An antibody Fv against a DUF6898 domain protein

The target is a DUF6898 domain-containing protein from Alphaproteobacteria, and the sequence used here may be just one domain of it.

Target sequence: MNYAPDTGRGAGQPVRLGEVLFEFSAVGNSVKVCAVDTDTLVEATIFGPVSAGEPALRHAALQKLRYVLRKKQAEADTNKRLYA

The binder is an antibody Fv, made of a heavy-chain and a light-chain variable domain.

Starting design: VH: QVQLTESGPGLVAPSQSLSITCTVSGFPLRVAIVHWVRQPPGKGLEWLVVIRPDDNTSYNSALKSRLSISKDNSKSQVFLKMNSLQTDDTAMYYCARAKTLKYWGQGTTLTVSS VL: DIELTQSPATLSVTPGDSVSLSCRASQSVSDSLHWYQQKSHESPRLLIKYANELLSGIPSRFSGSGSGTDFTLSINSVETEDFGMYFCQQNKDYPYTFGGGTKLEIK

The two are predicted to dock like this:
Amino acid sequence: MNYAPDTGRGAGQPVRLGEVLFEFSAVGNSVKVCAVDTDTLVEATIFGPVSAGEPALRHAALQKLRYVLRKKQAEADTNKRLYA
Amino acid sequence: QVQLTESGPGLVAPSQSLSITCTVSGFPLRVAIVHWVRQPPGKGLEWLVVIRPDDNTSYNSALKSRLSISKDNSKSQVFLKMNSLQTDDTAMYYCARAKTLKYWGQGTTLTVSS
Amino acid sequence: DIELTQSPATLSVTPGDSVSLSCRASQSVSDSLHWYQQKSHESPRLLIKYANELLSGIPSRFSGSGSGTDFTLSINSVETEDFGMYFCQQNKDYPYTFGGGTKLEIK
């Protein structure tokens, strides 16, 4: 298992993450990568070719995790305005 | 609902060992970062130790020789052990979760006295 | 270890006053500086993470600023529920460390 500290922040930038847990597993001729934000416990999964290499696969999983977190935050902000 | 609850012996004699338990609920312990923090009566907060999902740990350097942390994911429990207790180990002991220590238990009091 | 020095140790104010609490780090922590409130007989409550990010549910009268070694928590128009202890904490490097705290009390 590997951790990647979150360094992204600022206007229009990716959401801030805690430490991210990555798990790599073989699925046929592909690699499944599951990324979990240890602060929110939200997870994202991607599949990619073995040939892409671990750094590229980690980056893709991390980007999907940021996307999922942005979507959840946008949904929460909308609900807050509707019921505030 | 995220919850952490500390439990421990309350009163121990000097030179004995402390063992306290943090029981968590509302999240899977397996993927969480958990810390122990203490606060002596009327004083500030002192970070003690962290355990991460891969069981990697980091300790307060001043206390490292006397502390150990472990966990049982299936029981949702984190354990703190401290050896060679002295009266100045008297404090409220908290467990907390997340890199930014967002979630805290209510704490458990340890008194070290003859 | 990164030492955090908070000042003043005690700040006596009347509700409605605006105040600033200082936290200075012995070496740069970039923006990895967080502020907690602790009222009597309660667990600490995270107010601000990463120097200036206000947590959901914390009143907008609280704000944070700074980076590197000098950080400030500001409370615009103190309310009676704001009295208590305030701690800064860094998570830039292990071991994590807390400041000694500032007591905000009624004059």

The site on the target takes in strand residues L21, F22, E23, C34, V36, L41 and E43, with D37 as well, and loop residues R16, L17, G18, E19, T38 and D39. Positions are numbered sequentially along each chain, without an antibody numbering scheme. All structures and outcomes come from computer prediction, and none has been confirmed by experiment.

Each round alters the incumbent, the best design so far, and is compared with it. The first incumbent is the starting design, which the prediction cannot place reliably on the target.

Round 1 makes heavy-chain I33->T in CDR-H1, together with R97->E and Y103->G in CDR-H3. With the incumbent unplaced, none of the old residues has known contacts. The combination is computed to be unfavorable and is dropped. The variant has no reliable placement either. It trims a hydrophobic side chain, reverses a charge and removes an aromatic ring, and any of these could be responsible.

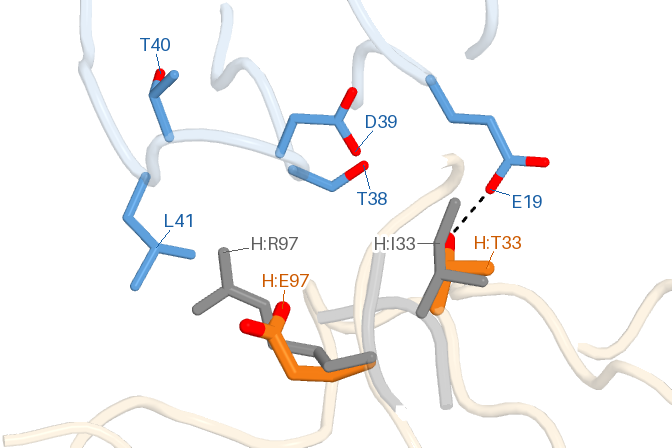
Heavy-chain I33->T and R97->E are shown with target E19, T38, D39, T40 and L41, with old side chains in gray, new ones in orange and target residues in blue. In every panel, a dashed line is a polar contact in that particular model; the text follows the consensus of the predictions, so the two can differ.

Round 2 tries heavy-chain I33->N alone, again with no contacts to assign to the isoleucine. The calculation disfavors it, and the starting design stays. No binding mode emerges to explain why, but the loss belongs to this one substitution, which suggests that a hydrophobic side chain suits the position better than a polar amide.

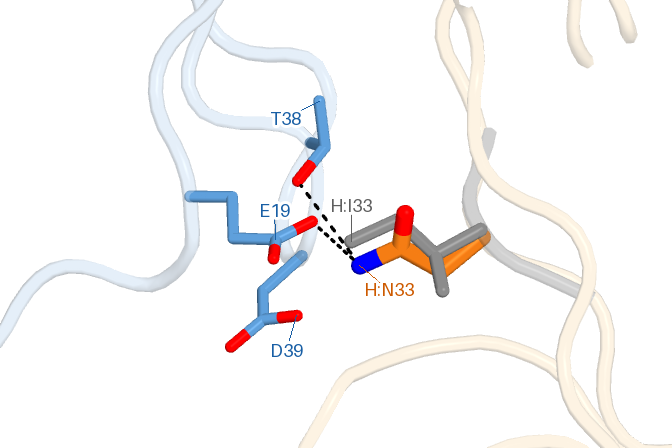
Heavy-chain I33->N is shown with target E19, T38 and D39.

Round 3 pairs heavy-chain R97->N with light-chain D31->Y in CDR-L1, two charged residues whose partners are undefined. This variant is expected to be a weaker binder and is set aside. Each chain gives up a charge, but the complex remains too uncertain to show whether either loss matters.

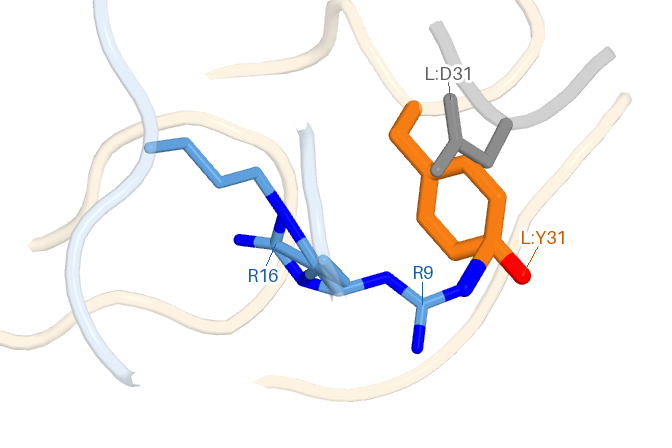
Light-chain D31->Y is shown with target R9 and R16.

Round 4 combines heavy-chain K99->H in CDR-H3 with light-chain D31->W and Y94->K, the latter in CDR-L3. What the old residues touch is unknown. Together the substitutions are disfavored by the calculation, so none is kept. The Fv is still unplaced, and the effects of the new rings and the new lysine cannot be separated.

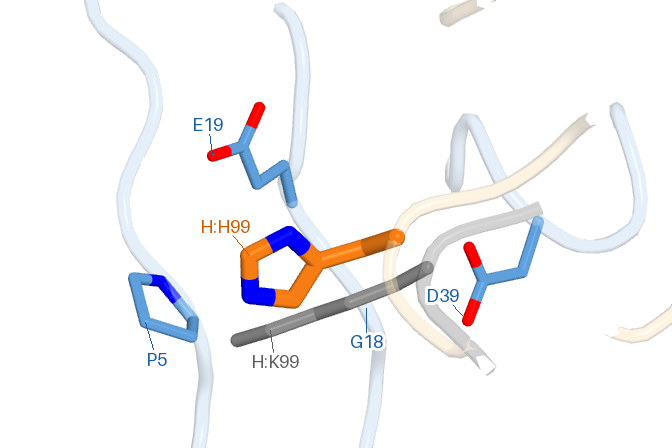
Heavy-chain K99->H is shown with target P5, G18, E19 and D39.

Round 5 alters the second CDR of each chain, with heavy-chain R52->S and light-chain N52->H, neither at a position with established contacts. The pair is computed to be unfavorable and is discarded. Serine lacks the reach and charge of arginine, though there is no dependable structure to point to that change over the histidine.

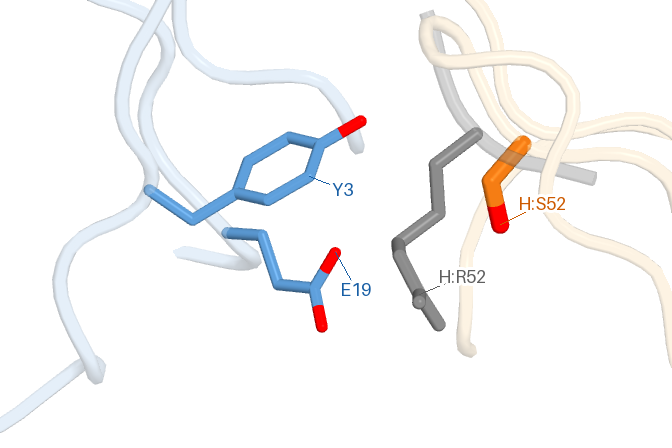
Heavy-chain R52->S is shown with target Y3 and E19.

Round 6 makes heavy-chain V31->Y in CDR-H1, where the valine has no identifiable partner. The calculation rates it about level with the incumbent, which stays. This variant does take up a defined position, however, with the tyrosine lying against target L21, E23 and V36 and hydrogen bonding to E23. A ring with a polar tip is a plausible match for hydrophobic strand residues beside a carboxylate, but the contacts do not explain why no gain follows.

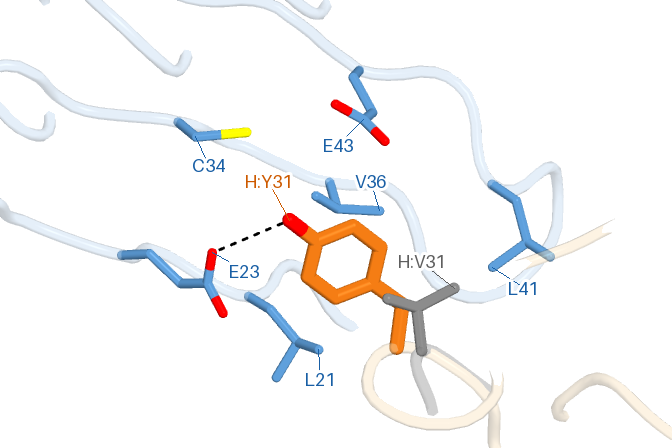
Heavy-chain V31->Y is shown with target L21, E23, C34, V36, L41 and E43.

Round 7 brings together heavy-chain R97->N, light-chain D31->N and light-chain Y94->R, on an incumbent that still offers no contacts to inspect. A weaker binder is expected, and the variant is dropped. It also lacks a trustworthy placement. Every variant that replaces heavy-chain R97 or light-chain D31 has now lost ground, although always with other substitutions present.

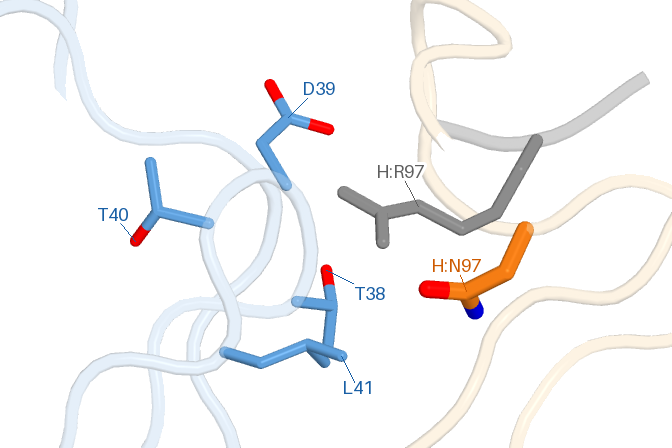
Heavy-chain R97->N is shown with target T38, D39, T40 and L41.

Round 8 tests light-chain E53->Q in CDR-L2, where the glutamate's contacts are likewise unresolved. The substitution is computed to be unfavorable and is not retained. Glutamine keeps nearly the same shape while removing the charge, so the negative charge is probably useful here, even though neither structure is firm enough to reveal a partner.

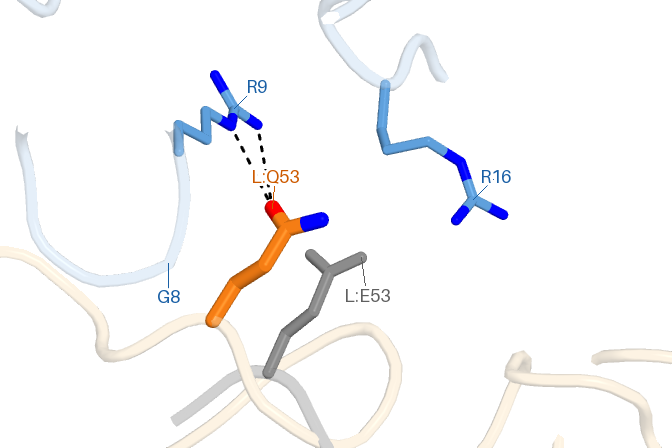
Light-chain E53->Q is shown with target G8, R9 and R16.

Round 9 enlarges two small polar residues of unknown contacts, through heavy-chain T100->L in CDR-H3 and light-chain S56->Y in CDR-L2. The calculation disfavors the pair, leaving the starting design in place. The added bulk produces no settled complex, and the cause of the loss is unclear.

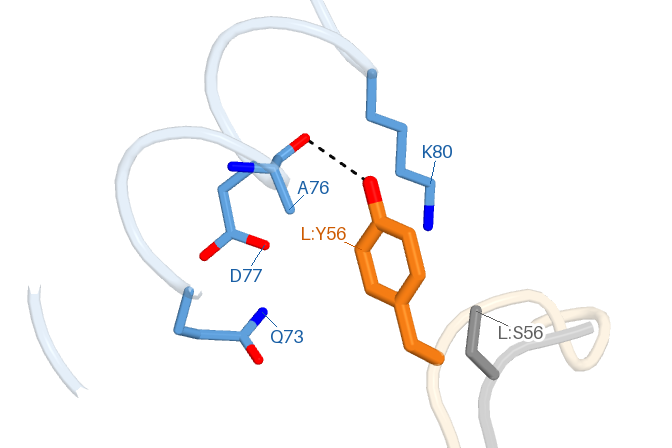
Light-chain S56->Y is shown with target Q73, A76, D77 and K80.

Round 10 makes heavy-chain K99->S on its own, replacing a lysine with no defined contacts. This is computed to be favorable, and the variant becomes the incumbent. The Fv now has a defined position, in which S99 hydrogen bonds to target D39 through both its backbone and its side chain. Lysine might seem the natural partner for an aspartate, but a short hydroxyl side chain probably lets the loop come close enough for its backbone to take part. That reading also fits round 4, where the bulkier histidine appears in a disfavored combination.

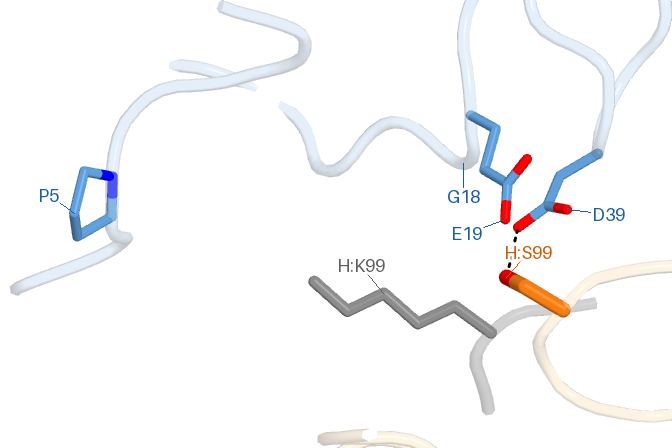
Heavy-chain K99->S is shown with target P5, G18, E19 and D39.

Round 11 makes heavy-chain F27->Y and A98->L, along with light-chain D31->S. In the incumbent, F27 rests against target L41, A98 sits against target D39, and light-chain D31 forms a salt bridge with target R16. The variant is expected to be a much weaker binder and is rejected. The defined binding mode disappears. Serine cannot keep the salt bridge, leucine may crowd the approach to D39, and tyrosine adds a hydroxyl to a hydrophobic contact, but the round does not distinguish among these explanations.

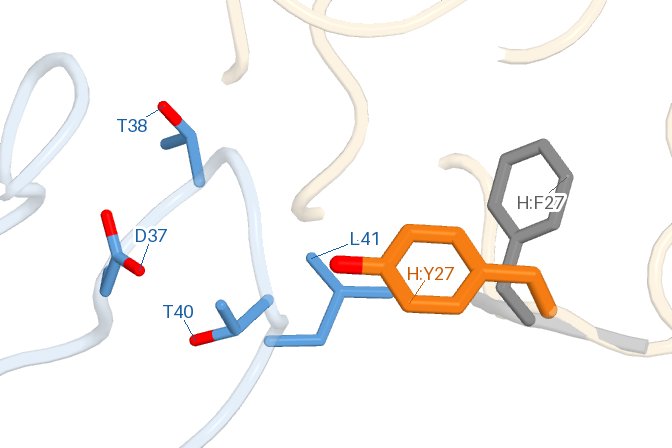
Heavy-chain F27->Y, with the variant laid onto the earlier design's pose, is shown with target D37, T38, T40 and L41.

Round 12 pairs heavy-chain V31->P with S99->Q. The valine contacts target L21, V36 and L41, while the serine holds target D39 by hydrogen bonds. The calculation strongly disfavors this pair, and the incumbent stands. Once more the Fv can no longer be placed reliably. Glutamine puts a long side chain back where shortening helped, and proline may distort CDR-H1 over the hydrophobic patch, so either or both could account for the loss.

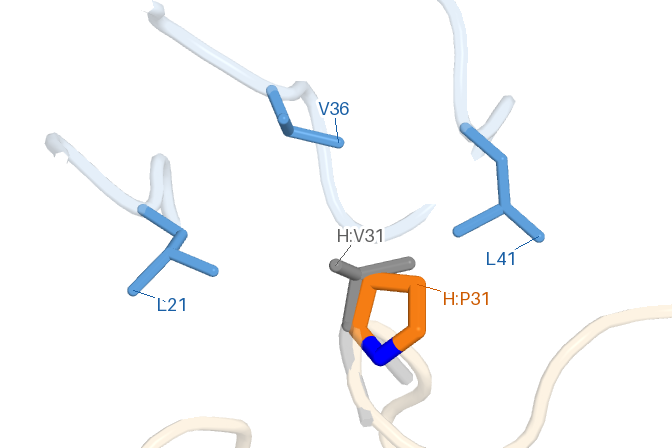
Heavy-chain V31->P, with the variant laid onto the earlier design's pose, is shown with target L21, V36 and L41.

Round 13 makes heavy-chain V31->I, D54->Y in CDR-H2, and T100->N. Beforehand, V31 lies on target L21, V36 and L41, D54 has no consistent contact, and T100 only grazes target D39. The set is favored by the calculation, and all of it passes into the new incumbent. Y54 leans on target L21 and hydrogen bonds to target E23. I31 keeps L21 and L41 but not V36, N100 remains marginal at D39, and heavy-chain P53 loses its contact with target T38. The tyrosine looks the likeliest contributor, since it replaces a negative charge near an acidic surface with a ring that makes contacts, but no variant isolates it.

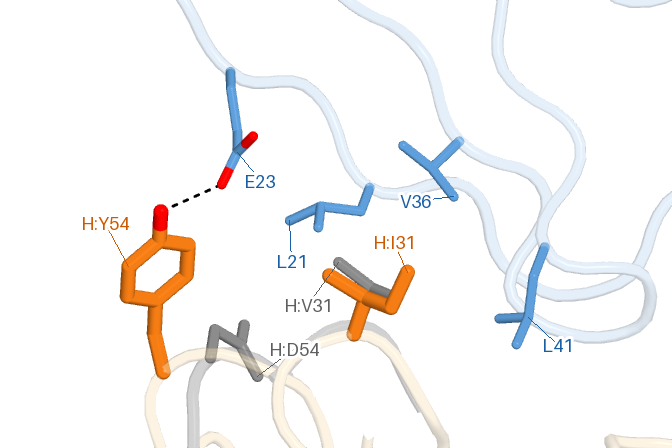
Heavy-chain V31->I and D54->Y are shown with target L21, E23, V36 and L41.

Round 14 revisits two of those positions with heavy-chain I31->L and Y54->W. The isoleucine touches target L21 and L41, and the tyrosine touches L21 and hydrogen bonds to E23. The result is expected to be a stronger binder and takes over as incumbent. W54 spreads across target L21, F22, E23, C34 and V36 while keeping a hydrogen bond to E23, and L31 now meets target V36, L41 and E43. Elsewhere, heavy-chain R30 switches its salt bridge from target E23 to E43, heavy-chain R52 gains contact with target L21, heavy-chain P53 regains target T38, and heavy-chain A98 leaves target D39. The larger indole probably covers the strand surface more fully, with the leucine filling in beside it, although the gain can only be assigned to the pair.

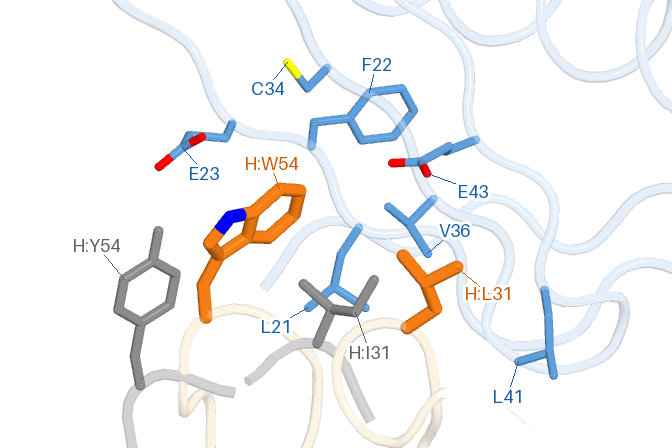
Heavy-chain Y54->W and I31->L are shown with target L21, F22, E23, C34, V36, L41 and E43.

Round 15 makes heavy-chain R30->D in CDR-H1, where the arginine forms the salt bridge with target E43. It is computed to be strongly unfavorable and is not kept. D30 finds no lasting contact. The effect also spreads, as heavy-chain W54 loses its hydrogen bond to target E23 and its contact with C34, and heavy-chain I33 comes away from target E19. Exchanging attraction for repulsion beside the target's glutamates probably unsettles the neighboring loops as well.

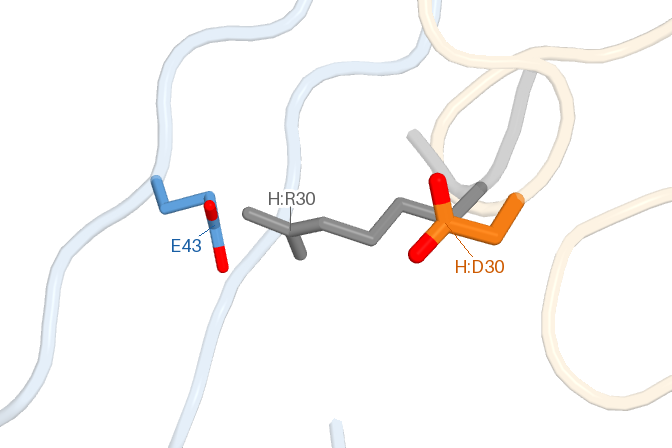
Heavy-chain R30->D is shown with target E43.

The best design overall is the one from round 14. It differs from the start by heavy-chain V31->L, D54->W, K99->S and T100->N, with the light chain unchanged. It is expected to be a much stronger binder than the starting design, though its predicted interface is only moderately confident.

Final design: VH: QVQLTESGPGLVAPSQSLSITCTVSGFPLRLAIVHWVRQPPGKGLEWLVVIRPWDNTSYNSALKSRLSISKDNSKSQVFLKMNSLQTDDTAMYYCARASNLKYWGQGTTLTVSS VL: DIELTQSPATLSVTPGDSVSLSCRASQSVSDSLHWYQQKSHESPRLLIKYANELLSGIPSRFSGSGSGTDFTLSINSVETEDFGMYFCQQNKDYPYTFGGGTKLEIK

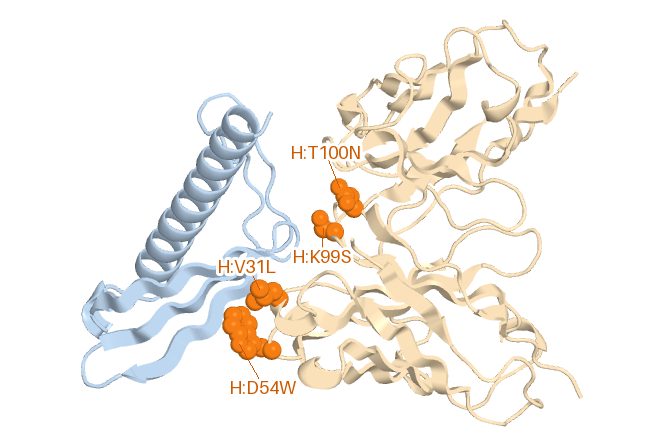
The whole final complex is shown with the target in pale blue, the binder in pale orange and the side chains that differ from the start as orange spheres.

The predictions favor a binder that covers the target's hydrophobic strand patch and complements the charges around it. On the patch formed by target L21, F22, C34, V36 and L41, they favor a large aromatic at heavy-chain 54 that can also hydrogen bond to target E23, paired with an aliphatic side chain at heavy-chain 31. Tryptophan with leucine is the best combination tried, supported by heavy-chain P28, P53 and N56. At target D39, the preference is for a small hydrogen-bonding residue, serine, at heavy-chain 99, while heavy-chain R97 bonds to the D39 backbone and touches target L41.

Around the edge, the favored design sets heavy-chain R30 against target E43, and heavy-chain R52 and light-chain Y94 against target E19. Heavy-chain I33 lies on target E19 and T38. Target R16 is met by acidic light-chain D31 and E53, with light-chain Y50 alongside, which offers a likely explanation for round 8.

The clearest things to avoid, each computed as a single substitution, are an acid at heavy-chain 30, a return to lysine at heavy-chain 99, a polar amide at heavy-chain 33 and loss of the charge at light-chain 53. The predictions also lean against proline at heavy-chain 31, bulkier residues at heavy-chain 98 and 99, and replacing heavy-chain R52, heavy-chain R97, light-chain D31 or light-chain Y94, but that evidence comes only from combined substitutions and is less certain.